# Mutating a minibinder against the thioesterase YigI

The target is the medium/long-chain acyl-CoA thioesterase YigI from Actinomycetes.

Target sequence: MPETLLPRADEVERLILASPFHRWLGLRVTALSERSITVQAPWREEFVSDPGRGTAHGGVLAAMADLAADWALVGTIGRAVPTVDLRVDYLRPARPGPLTAVGTVVKPGRQVSVSEAVVTGADGKVVAVGRGTFLSAVEGASR

Starting binder sequence: QLEILEVEARSEKHKKAIKKIALKRGLRFTVHKGPADEDNKNAENGLGTYINIFVESEDIPSLKKEIAAQ

This is the structural model for those sequences.
Amino acid sequence: MPETLLPRADEVERLILASPFHRWLGLRVTALSERSITVQAPWREEFVSDPGRGTAHGGVLAAMADLAADWALVGTIGRAVPTVDLRVDYLRPARPGPLTAVGTVVKPGRQVSVSEAVVTGADGKVVAVGRGTFLSAVEGASR
Amino acid sequence: QLEILEVEARSEKHKKAIKKIALKRGLRFTVHKGPADEDNKNAENGLGTYINIFVESEDIPSLKKEIAAQ
């Protein structure tokens, strides 16, 4: 009998899409492992930071980093958990096209977990990286 | 709708019983240890261990009932 029977990517996608915000982003889960998740959002006109630039708002990139780092924990602790903090480094402009975020667990913890995320644009270049701490304590059920 | 049912295992025997129920129903699950108590002894004996079962909303009442019988 296995210790863990990992959910399928399509099952995690159904879970992540329970959030209206994630549905608005059009999120897809394209890969899942015990310690990682890959999510993709199609481009939306509303991602643009201002009309003259045409590139994605940093808040959208931060949201992708946050949710990917958080949901990377689903294979380890079986659920997404509240974010305690998140640091995002914005490395390149994100030009129009699908955004992809890979979340990876750095350290699973009983009380606090550490995960990171890499956000890439449609051209495959890294546009942002994030690292955060997440509240994995069971008694955080009021979350 | 797919949801997550979190169940605390009382022992290693209880953990195995819960996992067996989930497997019988064709459900996926993960197992993790919650926050350690002051002496961390419950985590090592299977206490404070949680099974997160991925289950459709409509099946939760019957799953809870079957688990409760353990």
């Amino acid at each position: 009998m296995p210790e863990t029977l990992l959910p399928r990517a399509d099952e995690v996608e159904r879970l992540i899409l329970a959030s209206p915000f994630h549905r608005w982003l059009g999120l897809r889960v394209t890969a899942l492992s015990e310690r990682s998740i890959t999510v993709q959002a199609p481009w939306r006109e509303e991602f643009v930071s201002d009309p003259g630039r045409g590139t994605a708002h940093g808040g959208v990139l931060a949201a992708m980093a946050d949710l990917a780092a958080d949901w990377a924990l689903v294979g380890t602790i079986g659920r997404a958990v509240p974010t305690v903090d998140l640091r995002v480094d914005y490395l390149r402009p994100a030009r129009p096209g699908p955004l992809t975020a890979v979340g990876t667990v750095v350290k699973p913890g009983r009380q606090v977990s550490v995960s990171e995320a890499v956000v890439t644009g449609a051209d495959g270049k890294v546009v942002a990286v994030g690292r955060g701490t997440f509240l994995s304590a069971v008694e955080g059920a009021s979350r | 709708q797919l949801e997550i049912l979190e169940v605390e295992a009382r022992s290693e025997k209880h953990k195995k019983a819960i996992k067996k129920i989930a497997l019988k129903r064709g459900l996926r699950f993960t197992v993790h240890k919650g926050p350690a108590d002051e002496d961390n002894k419950n985590a090592e004996n299977g206490l404070g261990t949680y099974i997160n079962i991925f289950v459709e909303s409509e099946d939760i009442p019957s799953l809870k009932k079957e688990i409760a019988a353990q």

All structures and binding changes described here are computational predictions, not experimental observations.

## 1. Phe54→His

Q: Binder Phe54, in strand 3, rests against the target's Pro7, Leu15, Val74 and Gly78. Is the target predicted to be bound less tightly after Phe54→His?

A: Yes, far less tightly. The model cannot place this variant reliably. Histidine is smaller and more polar than phenylalanine, and probably suits this hydrophobic patch poorly. The starting design remains the parent sequence.

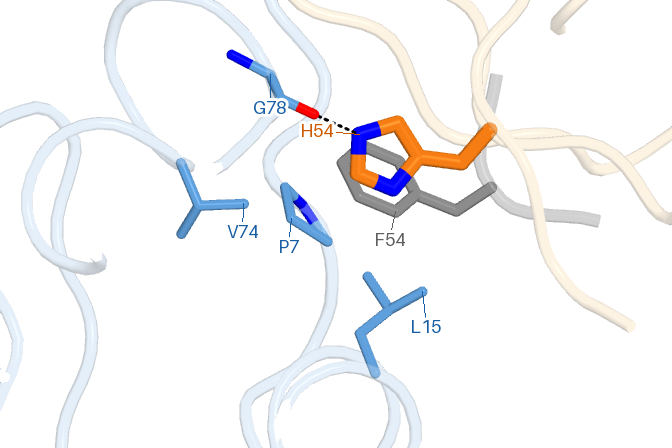
Phe54→His, with the old side chain gray, the new one orange and target Pro7, Leu15, Val74 and Gly78 blue. Only one of the repeated predictions is pictured each time, with dashes for its possible hydrogen bonds; a bond that most other predictions lack is treated as absent in the text.

## 2. Tyr50→Lys

Q: Binder Tyr50, in strand 3, has no consistent contact with the target. Does the Tyr50→Lys variant outperform the parent sequence in predicted binding?

A: It does. Lys50 only grazes target Val138, which is too little to explain the gain. The mutation is carried forward.

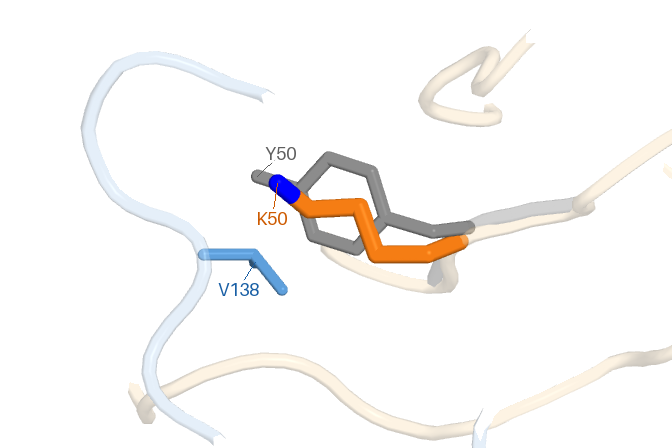
Tyr50→Lys beside target Val138.

## 3. His32→Glu

Q: Binder His32, in strand 2, leans on target Ile77 and hydrogen-bonds to its backbone. Relative to the parent sequence, is the His32→Glu variant modelled as a tighter or a looser binder?

A: Looser, and no dependable binding geometry emerges. A charged carboxylate is probably a poor substitute for a ring against the nonpolar isoleucine. The mutation is dropped.

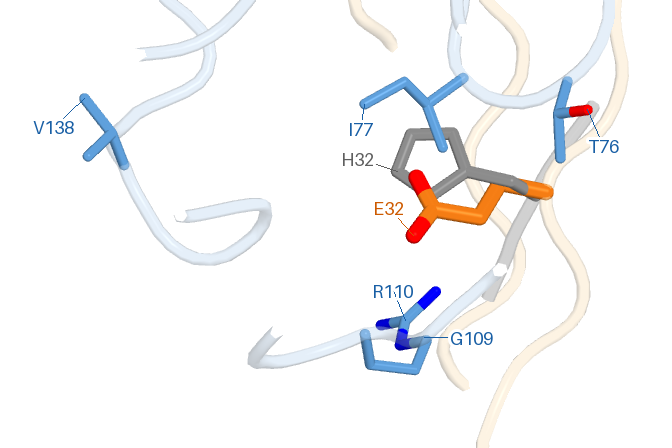
His32→Glu with target Thr76, Ile77, Gly109, Arg110 and Val138.

## 4. Leu27→Ala

Q: Leu27, in a binder loop, just brushes target Leu5. Is the target expected to be bound less tightly after Leu27→Ala?

A: No, about equally tightly. Alanine keeps the same light touch, suggesting that leucine's bulk adds little here. Elsewhere, binder Leu47 settles against target Arg110. The parent sequence is unchanged.

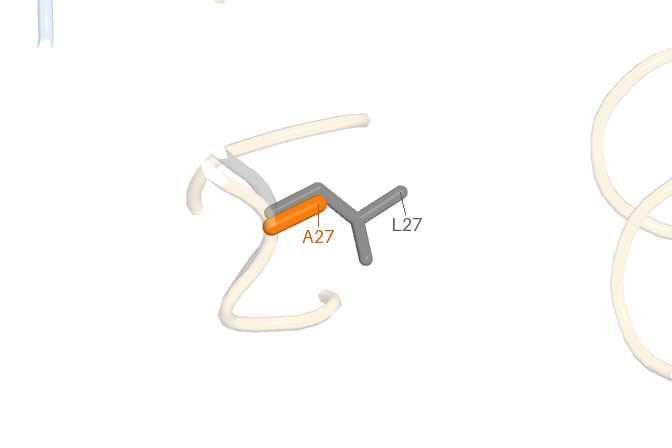
The binder's Leu27→Ala site.

## 5. Thr30→Phe

Q: Binder Thr30, in strand 2, nestles against target Thr4, Gly75 and Gly78. Is the Thr30→Phe variant predicted to outperform the parent sequence in binding?

A: No, it underperforms by a wide margin and is discarded. Its position on the target is uncertain, but a phenyl ring is probably too large for a site so close to the target's backbone.

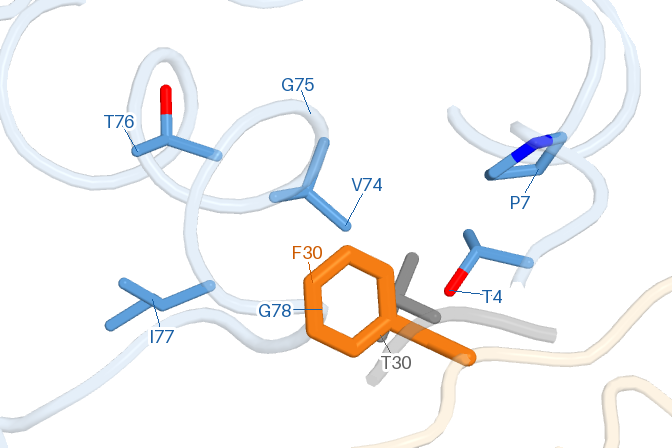
Thr30→Phe with target Thr4, Pro7 and Val74 through Gly78.

## 6. Phe29→Leu

Q: Binder Phe29, in strand 2, lies against target Thr4 and Leu5 and shares a backbone hydrogen bond with the latter. Compared with the parent sequence, is Phe29→Leu predicted to bind more tightly or more loosely?

A: More loosely, with no reliable arrangement of the complex. Leucine could make the same backbone bond, so the loss probably reflects the missing aromatic surface. It is not kept.

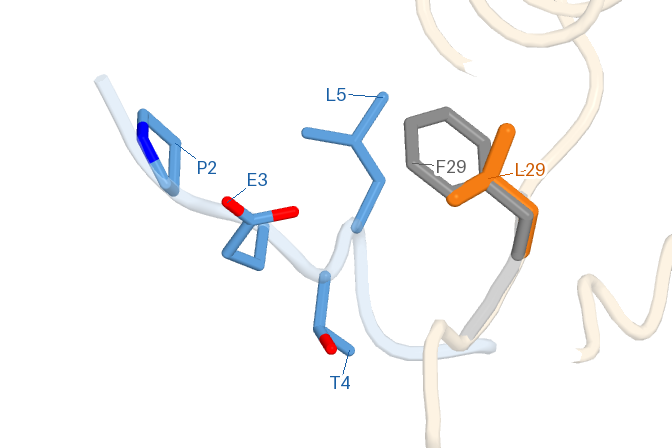
Phe29→Leu with target Pro2, Glu3, Thr4 and Leu5.

## 7. His32→Trp

Q: In the binder's strand 2, His32 touches target Ile77 and bonds to its backbone. Will the target be bound less tightly in the model after His32→Trp?

A: No, more tightly. Tryptophan gives up the hydrogen bond but spreads across target Thr76, Ile77 and Pro108, and this broader coverage probably outweighs the loss. Binder Lys33 gains a backbone hydrogen bond to target Arg110, and binder Asp37 a salt bridge with target Lys107, while binder Phe54 loses contact with target Gly78. Trp32 joins the parent sequence.

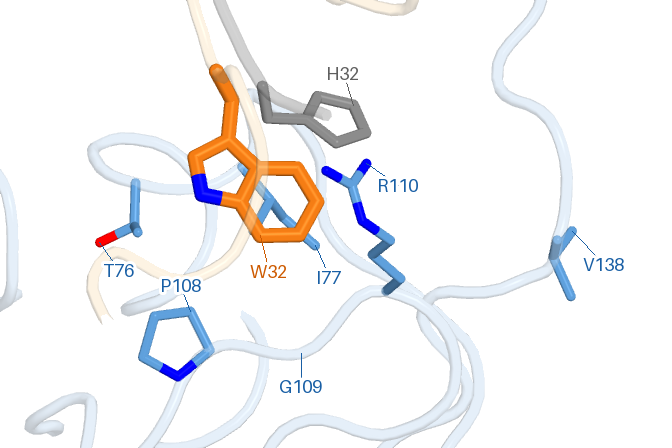
His32→Trp with target Thr76, Ile77, Pro108, Gly109, Arg110 and Val138.

## 8. Glu3→Gln

Q: The binder's own Glu3, in strand 1, skims target Leu15 and Arg143. Does the Glu3→Gln variant outperform the parent sequence in computed binding?

A: No, performance is on par. Glutamine skims only target Leu15, and the negative charge seems dispensable at this peripheral position. The mutation is not adopted.

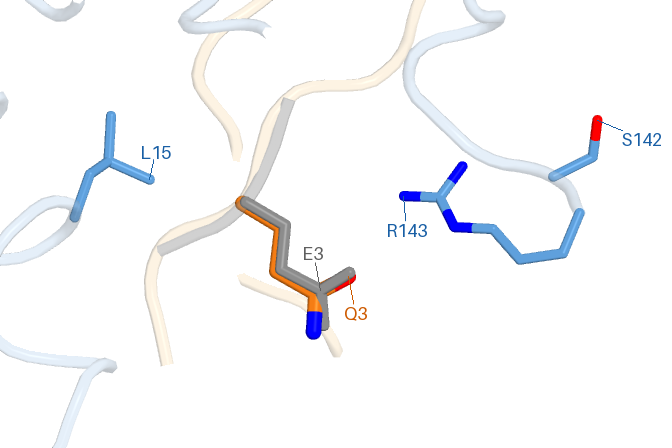
Binder Glu3→Gln with target Leu15, Ser142 and Arg143.

## 9. Glu6→Gln and Lys64→Gln

Q: Binder Glu6, in strand 1, forms a salt bridge with target Arg79, sits near the like-charged Glu139, and touches Gly140, bonding to its backbone. Binder Lys64, in helix 3, grazes target Ser142. Relative to the parent sequence, do Glu6→Gln and Lys64→Gln together give tighter or looser predicted binding?

A: Much looser. Gln6 retains only faint contacts, and Gln64 has no lasting one. Binder Val31 and Lys33 also lose their backbone hydrogen bonds to target Thr4 and Arg110, and binder Asp37 loses its bridge to target Lys107. Removing Arg79's charge partner is a plausible cause, but the two mutations' effects cannot be separated. Neither is kept.

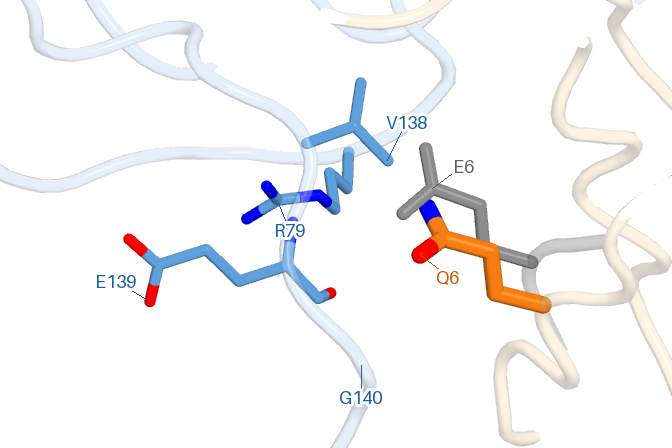
Glu6→Gln with target Arg79, Val138, Glu139 and Gly140.

## 10. Phe54→Tyr

Q: Binder Phe54, in strand 3, now contacts target Pro7, Leu15 and Val74. Is the target predicted to be bound less tightly after Phe54→Tyr?

A: No, more tightly. Tyrosine stays against target Pro7 and Leu15, gives up Val74, and hydrogen-bonds to the backbone of Gly78. Binder Asn52 also gains a bond to the backbone of target Ile77. Unlike histidine, tyrosine adds a polar group while preserving the six-membered carbon ring, which probably lets it serve both the hydrophobic patch and the neighboring backbone. Tyr54 is carried forward.

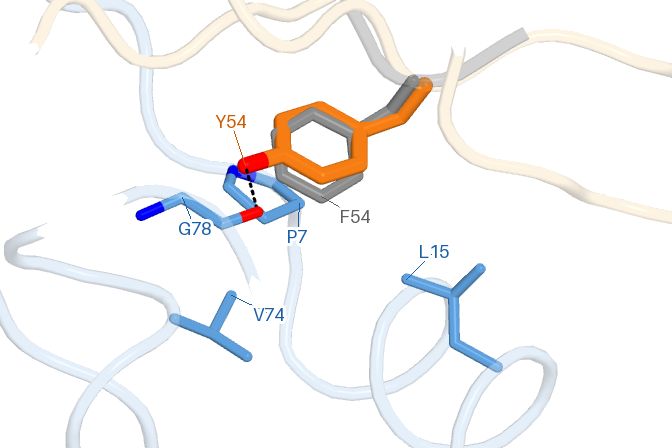
Phe54→Tyr with target Pro7, Leu15, Val74 and Gly78.

## 11. Leu47→Glu

Q: Leu47, in a binder loop, makes no sustained target contact. Is the Leu47→Glu variant expected to outperform the parent sequence in binding?

A: No, the two are on par. Glutamate finds no regular partner either, which likely explains why the added charge matters little. Leucine stays.

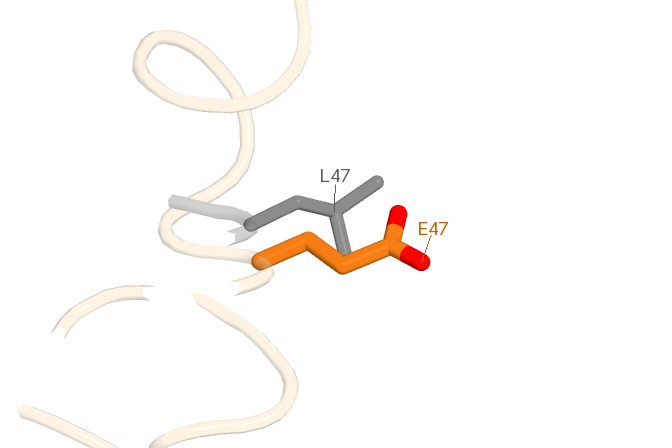
The binder's Leu47→Glu site.

## 12. Thr30→Val

Q: Binder Thr30, in strand 2, sits against target Thr4 and Gly78. Relative to the parent sequence, is the Thr30→Val variant modelled as tighter or looser?

A: Neither; predicted affinity is about the same. Valine keeps both contacts and adds target Ile77. It resembles threonine in shape, so, given the phenylalanine result, size appears to matter more than the hydroxyl. The parent sequence stands.

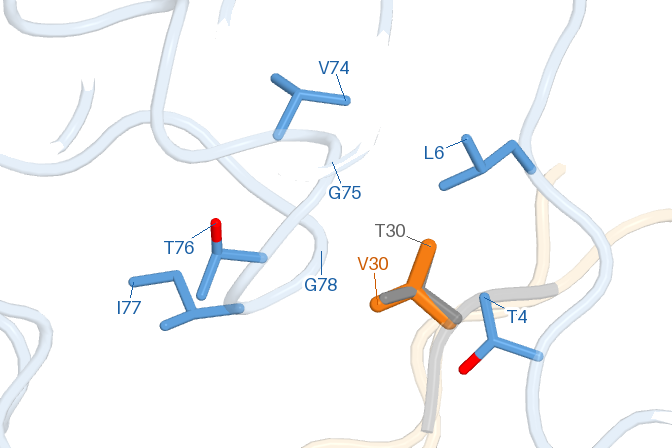
Thr30→Val with target Thr4, Leu6 and Val74 through Gly78.

## 13. Glu6→Asn and Leu23→Phe

Q: Binder Glu6, in strand 1, pairs its charge with target Arg79, while binder Leu23, in helix 1, touches target Met1. Is the target expected to be bound less tightly after Glu6→Asn and Leu23→Phe?

A: Yes, far less tightly. Phe23 reaches target Met1, Pro2 and Leu5, but Asn6 has no stable contact. The lost salt bridge is again a suspect, although the bulkier residue at position 23 could also be responsible. Both mutations are discarded.

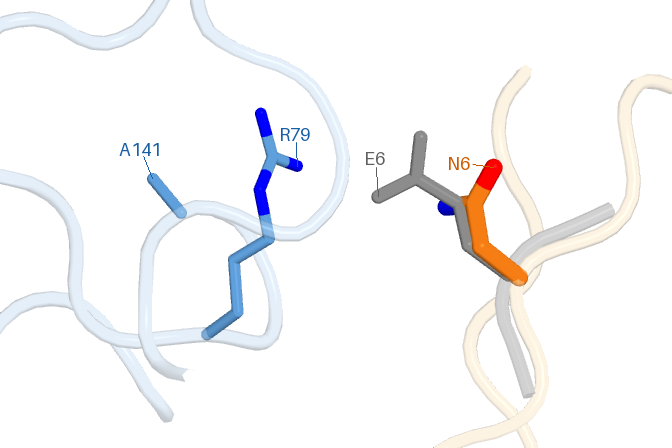
Glu6→Asn with target Arg79 and Ala141.

## 14. Trp32→Gly

Q: Binder Trp32, in strand 2, covers target Thr76, Ile77, Pro108 and Gly109. Does the Trp32→Gly variant outperform the parent sequence in predicted binding?

A: No, it underperforms severely. Glycine scarcely reaches target Thr76 and Ile77. Binder Lys33 loses its salt bridge with target Glu3 and its backbone bond to Arg110, and binder Asp37 parts from target Lys107. Removing the ring probably leaves this surface uncovered, and flexible glycine may also loosen the strand. Trp32 stays.

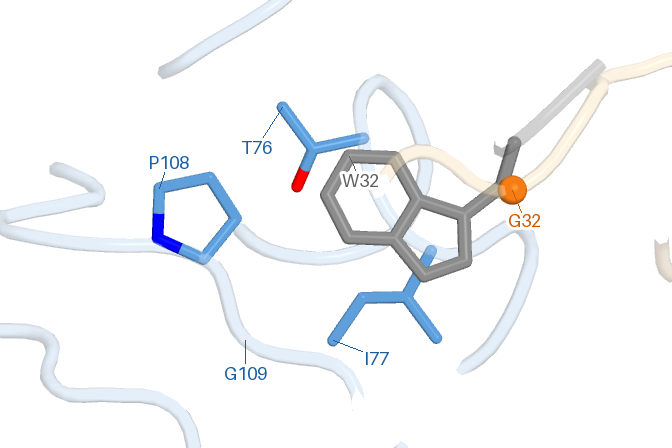
Trp32→Gly with target Thr76, Ile77, Pro108 and Gly109.

## 15. Asn40→Asp

Q: Binder Asn40, in helix 2, lightly touches target Arg110. Against the parent sequence, is the Asn40→Asp variant predicted to be a tighter or a looser binder?

A: Neither; computed affinity roughly matches. Despite the opposite charges, aspartate forms no lasting contact with the arginine, which may be why it brings no benefit. Elsewhere, binder Glu6 adds packing against target Arg79. The mutation is not retained.

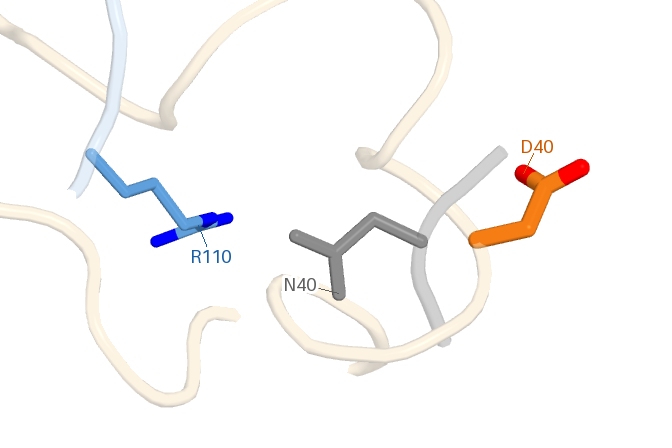
Asn40→Asp with target Arg110.

## 16. Asp37→Asn

Q: Asp37, in a binder loop, forms a salt bridge with target Lys107. Will the target be bound less tightly in the model after Asp37→Asn?

A: No, about equally tightly. Asparagine has no steady partner, and the bridges from binder Lys33 to target Glu3 and binder Glu38 to target Arg110 also disappear. Meanwhile, binder Pro35 meets target Ala137, and binder Asn52 hydrogen-bonds to target Arg79. The loop's salt bridges may contribute little, or the new contacts may compensate. Asp37 remains.

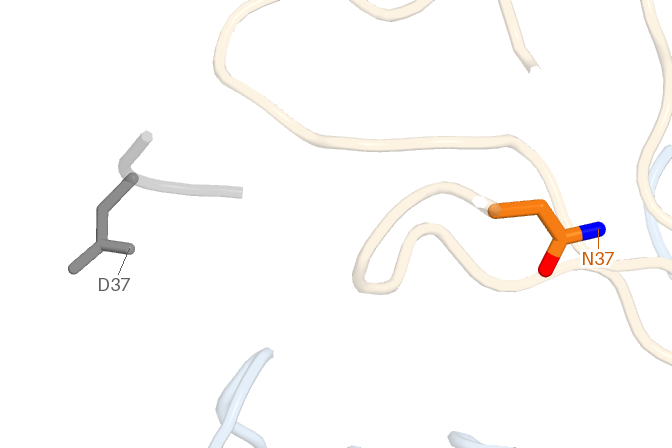
Asp37→Asn, with the old binder laid onto the new pose.

## 17. Phe29→Trp and Thr30→Val

Q: In the binder's strand 2, Phe29 touches target Thr4 and Leu5 and pairs with the latter's backbone, while Thr30 touches target Thr4 and Gly78. Is the variant combining Phe29→Trp and Thr30→Val predicted to outperform the parent sequence in binding?

A: Yes, it outperforms the parent. Trp29 lies against target Met1 and Leu5, preserves the backbone pairing and adds a hydrogen bond to the backbone of target Glu3. Val30 keeps threonine's contacts. Binder Lys15 also gains packing against target Glu3, and binder Asn40 bonds to target Arg110.

Since Thr30→Val alone is neutral in the same parent, the larger, hydrogen-bonding ring at position 29 probably drives the gain, though it may depend on the valine beside it. Both mutations are carried forward.

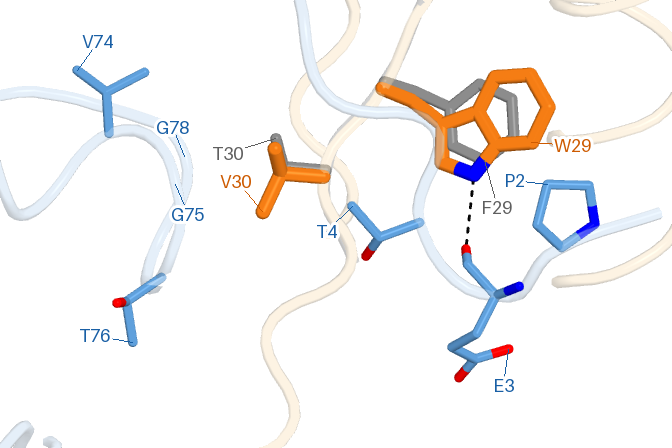
Phe29→Trp and Thr30→Val with target Pro2, Glu3, Thr4, Val74, Gly75, Thr76 and Gly78.

## 18. Leu27→Val

Q: The binder's loop residue Leu27 makes glancing contact with target Leu5. Relative to the parent sequence, is the Leu27→Val variant modelled as a tighter or a looser binder?

A: Looser. Valine makes the same glancing contact, so that does not explain the result. Elsewhere, binder Tyr54 gains packing against target Gly78, and binder Asn40 loses its bond to target Arg110. Because alanine is tolerated here in an earlier parent, the trouble may be valine's branching next to the backbone, which could strain the loop. Leu27 stays.

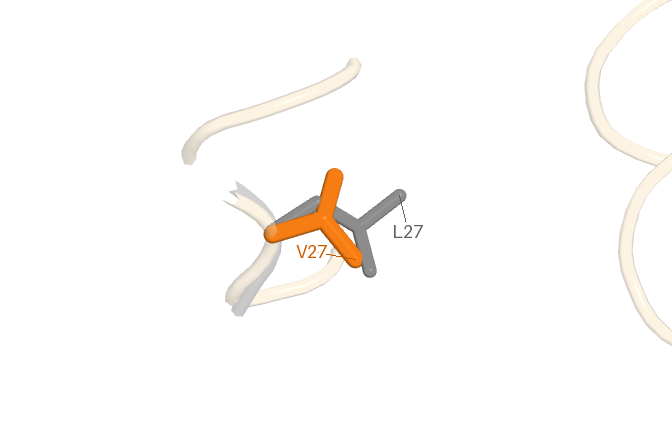
The binder's Leu27→Val site.

## The final design

The best design is variant 17, which carries Phe29→Trp, Thr30→Val, His32→Trp, Tyr50→Lys and Phe54→Tyr. It is predicted to bind far better than the starting design, and its interface is modelled with confidence.

Final sequence: QLEILEVEARSEKHKKAIKKIALKRGLRWVVWKGPADEDNKNAENGLGTKINIYVESEDIPSLKKEIAAQ

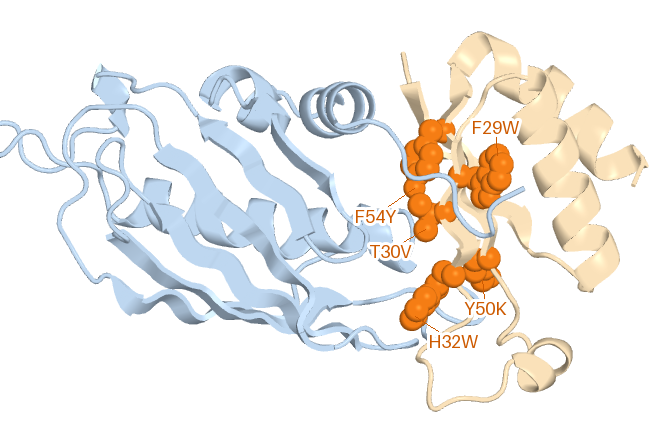
The whole final complex, with the target pale blue, the binder pale orange and side chains that differ from the start as orange spheres.

## What this target wants from a binder

The predictions favor large aromatic side chains at three binder positions. Trp29 lies along the target's N-terminal segment, Trp32 covers target Thr76, Ile77 and Pro108, and Tyr54 meets target Pro7 and Leu15. Trp29 and Tyr54 also hydrogen-bond to the target's backbone, combining nonpolar surface with a polar anchor. Binder position 30 suits a compact residue such as threonine or valine.

Glutamate at binder position 6, opposite target Arg79, looks worth keeping, although the evidence comes only from double mutations. Lysine is favored over tyrosine at binder position 50 for reasons the contacts do not reveal. The substitutions tried at binder positions 3, 37, 40 and 47 make little predicted difference.

The predictions argue against leucine at binder position 29, phenylalanine at 30, glutamate or glycine at 32, histidine at 54 and valine at 27. Overall, they favor broad rings on the target's nonpolar patches and a small side chain where the binder's strand runs close to the target's backbone.